Target, a ribosomal protein eL8/eL30/eS12/Gadd45 domain-containing protein from Thermotogota: MNEKKILSYLGFARKANRIVFGKEMIRSYLRENRRKKVLIVASDTSDSIKLDWRKRCQSHGAFYVELEHTNKLNLARAVGLNNISAIGITDEGLAAEIIKLVRPGGEDNAKDQSV

Starting design, a 67-residue minibinder: NEPDLDDAGIVRLFFFLLRVFSGQERREDEKDDLLDRFLEAVESGDEEELKRILRETRGYEEKIRAE

Predicted starting complex, target first:
């Protein structure tokens, strides 16, 4: 998974006002009827919070992305914010590109989330 | 044909690149190459490369509309 490229995409999404953050805003975003939903979660988020977000994503048809090498500090820095552990993407085209970066199908290795 | 590239224009170019060749799966490698060139040019501050990318993508946009 190319996390540097994901962070660059998140930076552009922030500049275009195409992200959601914060617990209540993300919950509302996940309930919306969107074709492509993606939630990106920092590596050092607690296991209980990660599990809750993963379950919510499953319930609402959203793609769950758990970063391996990007902690909360670096995620927040990438979008010019503070105290960010999770970010949702409101642009369908960008969500699709992030999903493509996470899925195995190119120059990936054994570290992908294969079944 | 020197396109005007302010910060907003660079952001618009990024989102246009996300959609170029959309629905043409055999051209996904070309889109990935354009996105990689774009990201590298932004990181290095290579304004001339960004202008080249913009001209290339404008050519594609015009051809698509003519069809």
């Amino acid at each position: 998974m190319n996390e540097k490229k994901i962070l660059s995409y998140l930076g552009f999404a922030r500049k275009a006002n195409r992200i959601v953050f914060g617990k209540e805003m993300i919950r509302s975003y996940l309930r919306e009827n969107r074709r492509k939903k993606v939630l990106i979660v920092a590596s050092d988020t607690s296991d209980s919070i990660k599990l809750d977000w993963r379950k919510r994503c499953q319930s609402h048809g959203a793609f769950y992305v758990e970063l391996e090498h990007t902690n909360k500090l670096n995620l927040a820095r990438a979008v010019g914010l503070n105290n960010i552990s999770a970010i949702g993407i409101t642009d369908e085209g960008l969500a699709a590109e992030i999903i493509k970066l996470v899925r195995p199908g190119g120059e990936d290795n054994a570290k992908d989330q294969s079944v | 044909n020197e396109p005007d590239l302010d910060d907003a224009g660079i952001v618009r170019l990024f989102f246009f690149l996300l959609r170029v060749f959309s629905g043409q799966e055999r051209r996904e490698d070309e889109k990935d190459d354009l996105l990689d060139r774009f990201l590298e040019a932004v990181e290095s501050g290579d304004e001339e490369e960004l202008k080249r990318i913009l001209r290339e993508t404008r050519g594609y946009e015009e051809k698509i509309r003519a069809e």

The target's site has a hydrophobic patch of Y9, F12, A13, A16 and L94, bordered by charged K4, K5, K15, R18, R35, D91, E97 and K100. All structures and binding changes here are computed predictions, not measurements. Each trial edits the template, the best design so far.

## Trial 1

Problem: Binder F15 touches target F12, A16, R18 and D91; binder L18 meets target L94 and E97; binder D36 pairs with target K5. What does F15Y/L18I/D36L do?

Solution: The variant is far less likely to bind, by the model, and is dropped. With no reliable pose, disturbed packing and a lost salt bridge are only possible explanations.

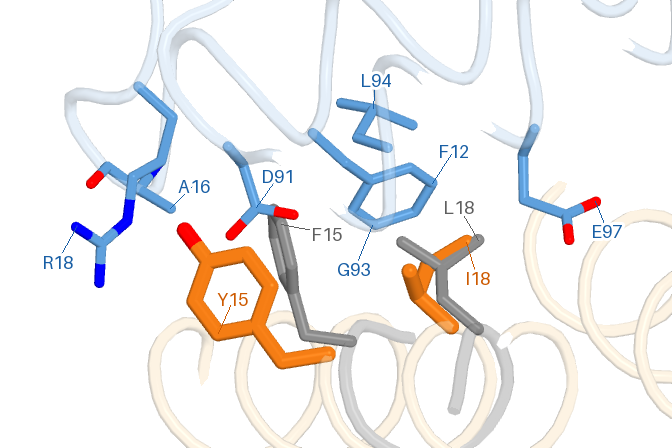
F15Y/L18I overlaid on the template's pose near target F12, A16 and L94, with old side chains gray, new ones orange and target residues blue. Each close-up shows one of several predicted models, with close polar atoms joined by dashes; the text goes by what most predictions agree on, which may be fewer bonds.

## Trial 2

Problem: Binder V11, in helix 1, touches target F12 and K15, while binder D29 and L54 lack steady contacts. How does V11T/D29A/L54R fare?

Solution: The model rates it more likely to bind, and it becomes the template. Threonine, valine's size but polar, keeps only target F12. The contacts do not explain the gain.

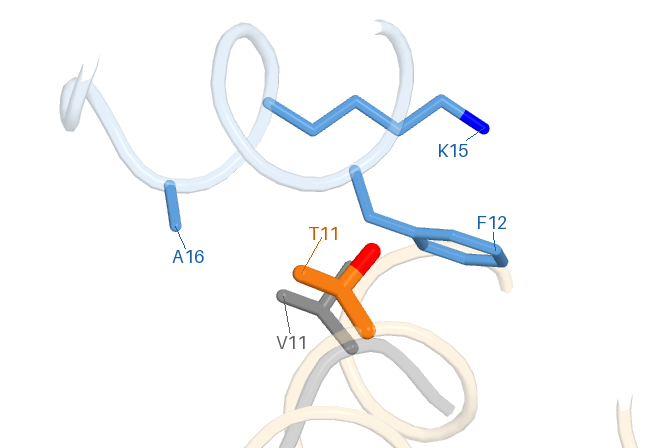
V11T beside target F12, K15 and A16.

## Trial 3

Problem: Binder F15 spans the patch, with F38 against target F12 and L39 against target K5 and Y9. What follows from F15L/F38L/L39E?

Solution: Predicted binding becomes far less likely, so the template stays. Binder L15 reaches only target A16, binder L38 disengages, and binder E39 meets target S8. Reduced hydrophobic coverage is the probable cause.

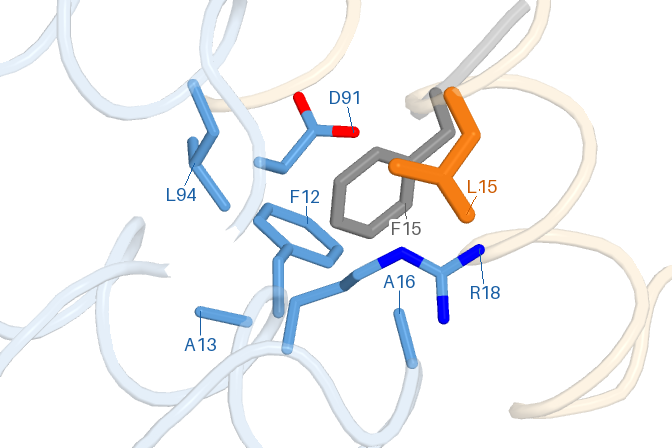
F15L among target F12, A16, R18 and L94.

## Trial 4

Problem: Binder F14 lies against target Y9, F12 and L94, next to binder F15, while binder D32 pairs with target K100. What about F14L/F15V/D32Y?

Solution: It is set aside as far less likely to bind, by the model. Its placement is uncertain, but smaller aliphatic side chains probably cannot fill the space of two rings.

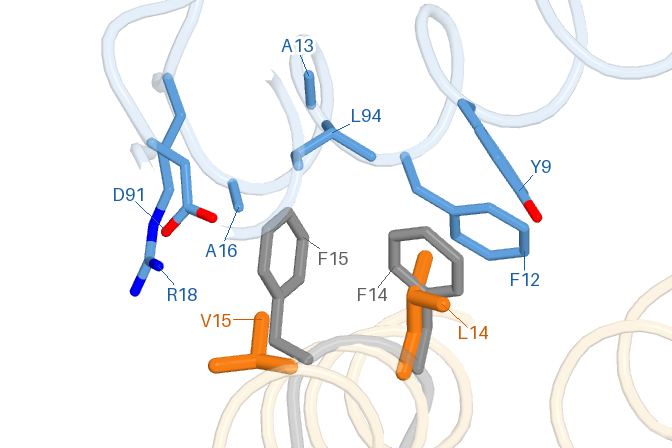
F14L/F15V overlaid on the template's pose near target Y9, F12 and L94.

## Trial 5

Problem: In binder helix 2, E28 pairs with target K100, while F38 and L39 border the patch. How does E28K/F38M/L39F compare?

Solution: The model finds it about as likely to bind, and the template stands. The salt bridge goes and methionine only grazes target F12, while binder F39 meets target K4, K5 and S8. These positions seem tolerant, or the effects cancel.

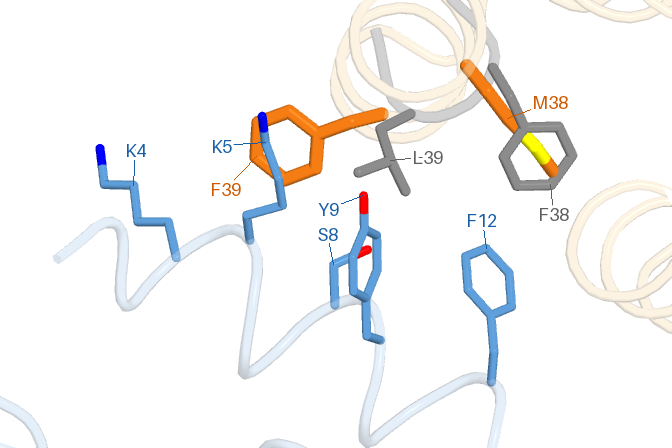
F38M/L39F beside target K4, K5, S8 and F12.

## Trial 6

Problem: Binder F14 and L39 both touch target Y9, and binder E43 pairs with target K4. What does F14R/L39F/E43A do?

Solution: Binding is far less likely, by the model, and the edits are discarded. No dependable pose emerges. Since trial 5 tolerates L39F, suspicion falls on placing charged arginine against the hydrophobic patch, or on removing the acid.

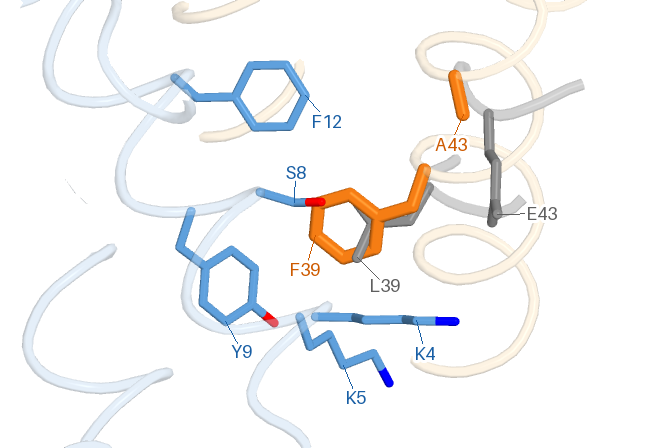
L39F/E43A near target K4, K5 and Y9.

## Trial 7

Problem: Binder I10 touches target F12, binder L18 meets target L94 and E97, and binder L35 grazes target Y9 and E97. How does I10L/L18H/L35F fare?

Solution: The model makes it far less likely to bind, so the template stays. Histidine hydrogen-bonds to the backbone of target G93 and L94, and binder F35 meets target Y9. However, binder positions 10 and 11 loosen from target F12, and binder D32 loses its salt bridge, plausibly outweighing those additions.

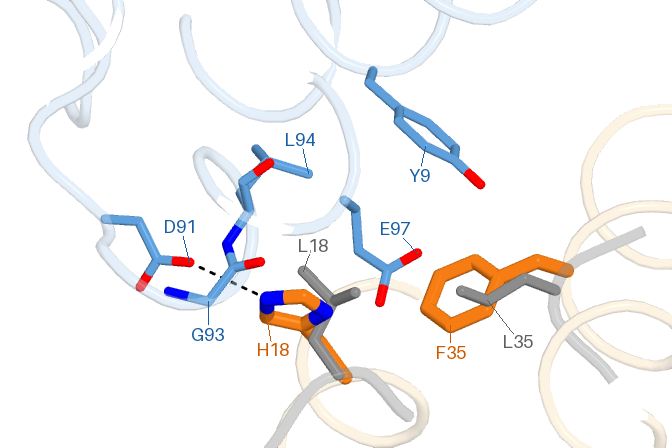
L18H/L35F near target Y9, G93, L94 and E97.

## Trial 8

Problem: Binder loop residues G23 and R27 lack steady contacts, while binder E28 sits by target K100 and E97. What follows from G23D/R27Y/E28A?

Solution: More likely to bind by the model, this becomes the template. Binder D23 forms a salt bridge with target R35, binder Y27 stays free, and alanine removes both an attraction and a repulsion. No single edit can be credited.

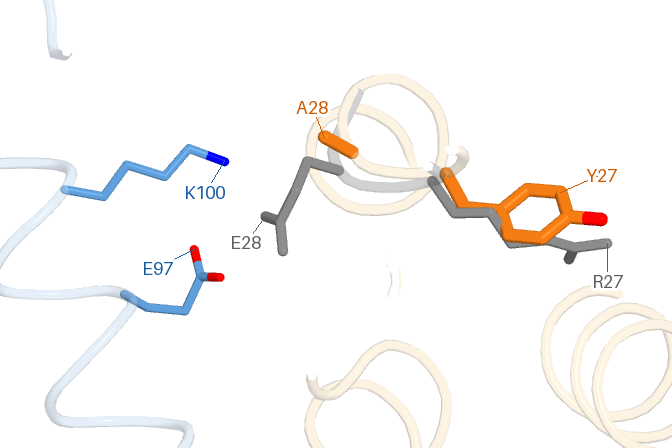
R27Y/E28A with target E97 and K100.

## Trial 9

Problem: Binder D7 pairs with target K15, while binder F16 and A28 have no steady partner. What about D7E/F16E/A28E?

Solution: The predicted likelihood of binding hardly moves, and the template stands. Binder E7 keeps its bridge. Binder E28 regains target K100, perhaps offset by repulsion from target E97.

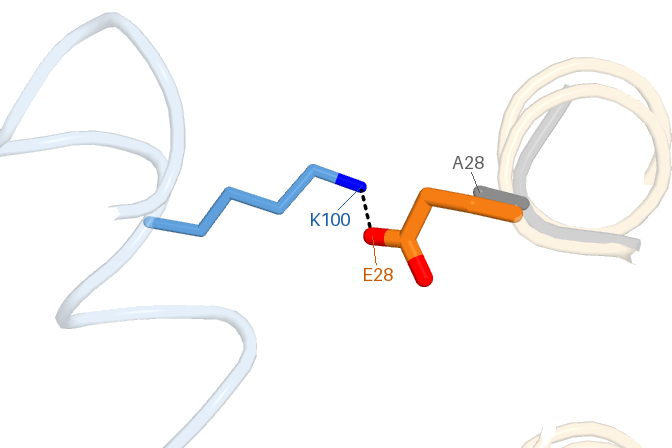
A28E beside target K100.

## Trial 10

Problem: Binder F38 rests on target F12, while binder A28 and E47 make no lasting contact. How does A28E/F38V/E47Q compare?

Solution: This variant is more likely to bind, by the model, and is the new template. Binder E28 lies against target K100 in a salt bridge and binder L39 gains target S8, while binder V38 and V42 largely release target F12. Since A28E also appears in neutral trial 9, the cause is unclear.

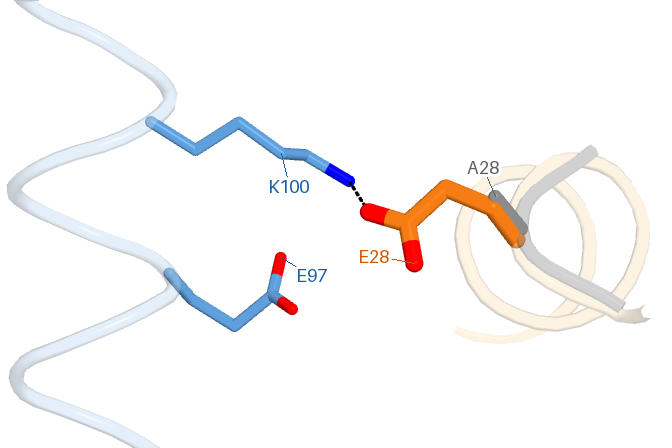
A28E beside target E97 and K100.

## Trial 11

Problem: Binder F15 covers the patch, while D32 and D36 pair with target K100 and K5 respectively. What does F15Y/D32R/D36E do?

Solution: Modelled binding becomes far less likely, and the edits are dropped. Tyrosine hydrogen-bonds to the backbone of target F12 but loses target A13, R18, D91 and L94. Binder E36 keeps its bridge, whereas R32 has none. The hydroxyl may displace the ring, and the charge reversal may add to the cost.

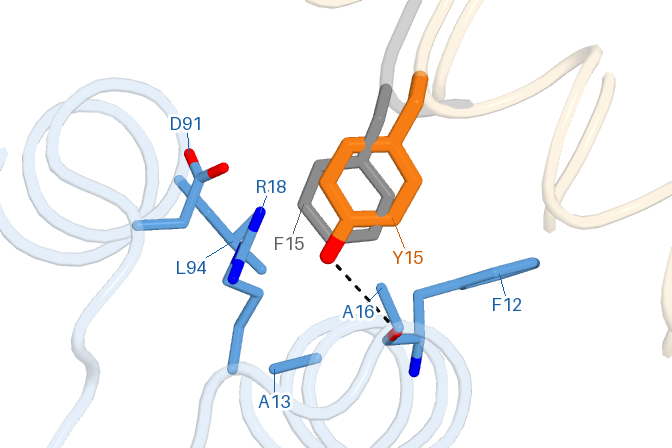
F15Y among target F12, A13, A16 and L94.

## Trial 12

Problem: Binder T11 touches target F12 and A16, binder L17 has no steady partner, and binder D23 pairs with target R35. What about T11V/L17I/D23G?

Solution: It is about equally likely to bind, by the model, so the template stays. Valine adds target K15 and the loop's salt bridge disappears, suggesting that this bridge is dispensable here.

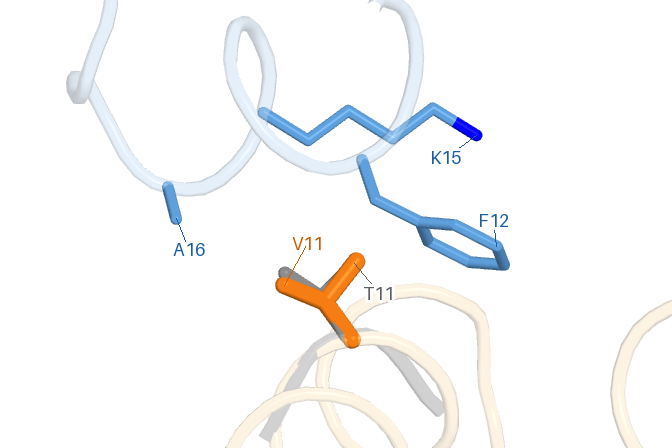
T11V beside target F12, K15 and A16.

## Trial 13

Problem: Binder F14 sits on the patch, while E28 and K31 pair with target K100 and E97 respectively. How does F14V/E28W/K31L fare?

Solution: The model judges it far less likely to bind, and it is discarded. There is no trustworthy pose, but valine is probably too short to replace the ring, and two charged partners are gone.

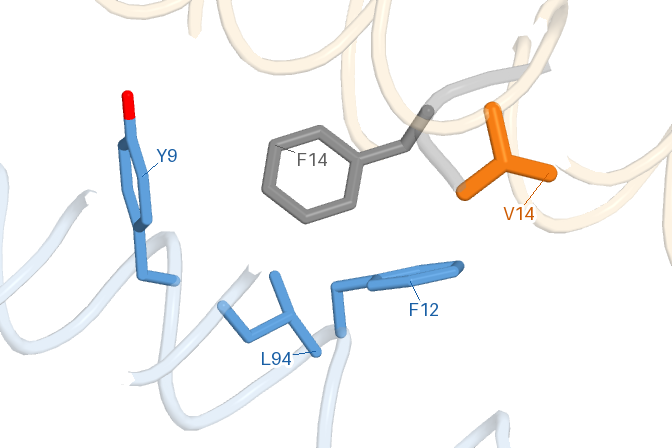
F14V near target Y9, F12 and L94.

## Trial 14

Problem: Binder D7 pairs with target K15, binder V38 grazes target F12, and E61 in binder helix 3 lacks steady contacts. What follows from D7E/V38L/E61R?

Solution: Predicted binding is essentially unchanged, and the template remains. Glutamate keeps the bridge, suggesting that either acid serves. Leucine reaches target F12 without evident benefit.

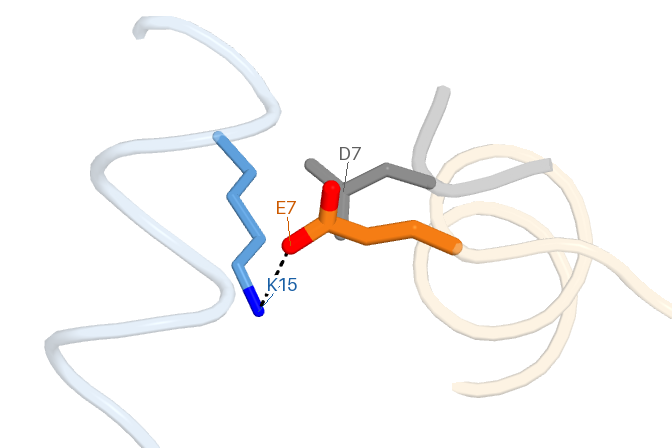
D7E beside target K15.

## Trial 15

Problem: Binder D23, D36 and E43 pair with target R35, K5 and K4 respectively. What does D23N/D36S/E43H do?

Solution: The result is far less likely to bind, by the model, and is not kept. All three salt bridges vanish, though serine hydrogen-bonds to target K5. The acids probably matter collectively along this positive rim.

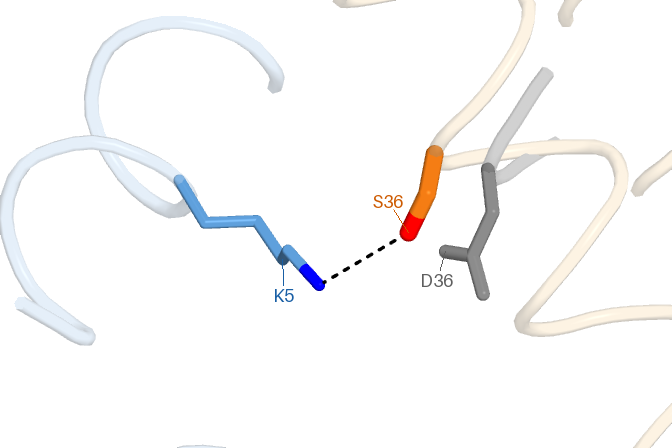
D36S beside target K5.

## Trial 16

Problem: Binder T11 and F14 both touch target F12, and binder D36 pairs with target K5. How does T11F/F14L/D36Y compare?

Solution: By the model, binding is far less likely, so the template holds. No pose is dependable, but a ring at binder position 11 may crowd the interface without replacing the one removed at 14.

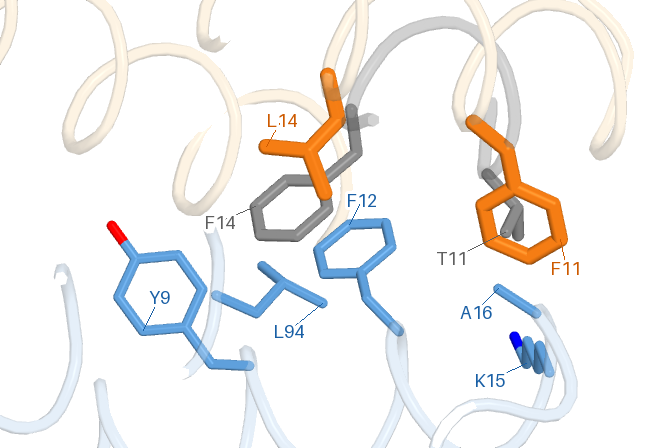
T11F/F14L near target Y9, F12, A16 and L94.

## Trial 17

Problem: Binder T11 touches target F12 and A16, while binder D23 and D32 pair with target R35 and K100. What about T11V/D23G/D32E?

Solution: The model rates it less likely to bind, and it is dropped. Both bridges go, and binder F15 loses target A13. Trial 12 tolerates T11V/D23G alongside L17I, which points toward D32E: the longer acid may fit poorly beside target K100.

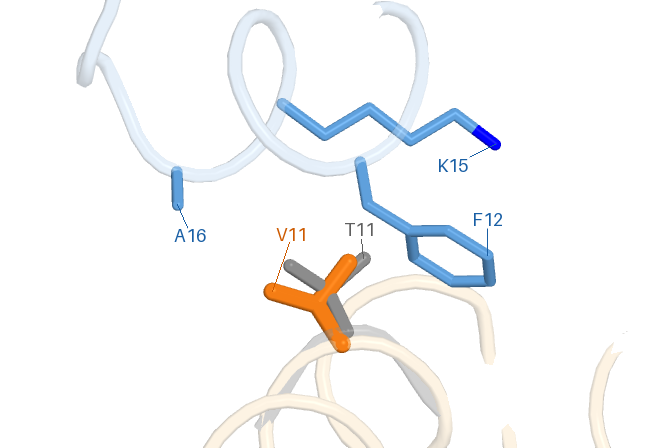
T11V near target F12, K15 and A16.

## Trial 18

Problem: Binder F15 spans the patch, while E28 and D36 pair with target K100 and K5. How does F15N/E28D/D36L fare?

Solution: It is far less likely to bind, by the model, and the template stays. The pose is unresolved. Small, polar asparagine probably covers the patch poorly, and leucine cannot form a salt bridge.

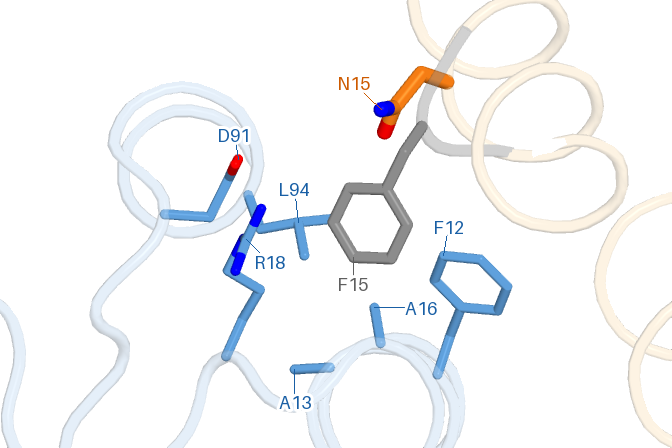
F15N among target F12, A16, R18 and L94.

## What the target wants

The best design comes from trial 10 and carries V11T/G23D/R27Y/D29A/F38V/E47Q/L54R. By the model, it is far more likely to bind than the start, and its interface is confidently predicted.

Final sequence: NEPDLDDAGITRLFFFLLRVFSDQERYEAEKDDLLDRVLEAVESGDQEELKRIRRETRGYEEKIRAE

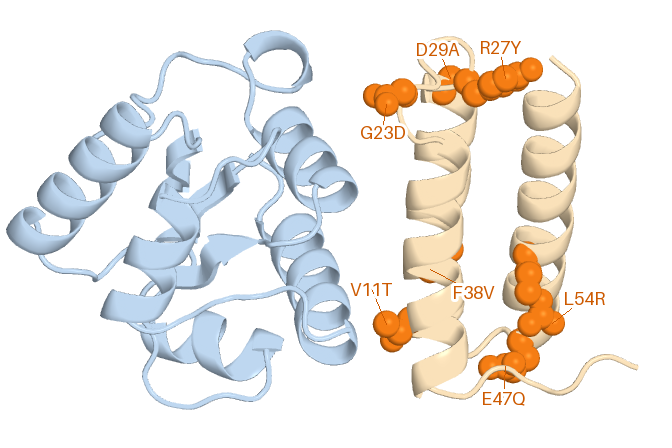
The final complex, with the target pale blue, the binder pale orange and side chains that differ from the start as orange spheres.

The predictions favor phenylalanines at binder positions 14 and 15, covering target Y9, F12, A13, A16 and L94. Around them sit binder I10, L18, L39 and a small threonine or valine at 11, while position 38 accepts several hydrophobic side chains.

At the rim, the predictions favor complementary charges: binder acids at 7, 32, 36 and 43 facing target K15, K100, K5 and K4 respectively, preferably with aspartate at 32, and binder K31 facing target E97. The bridges from binder D23 and E28 appear individually dispensable.

The changes to avoid are stripping several rim acids together and making binder F14 or F15 smaller or more polar. Every variant that replaces either ring is predicted to be far less likely to bind, although each carries other edits too.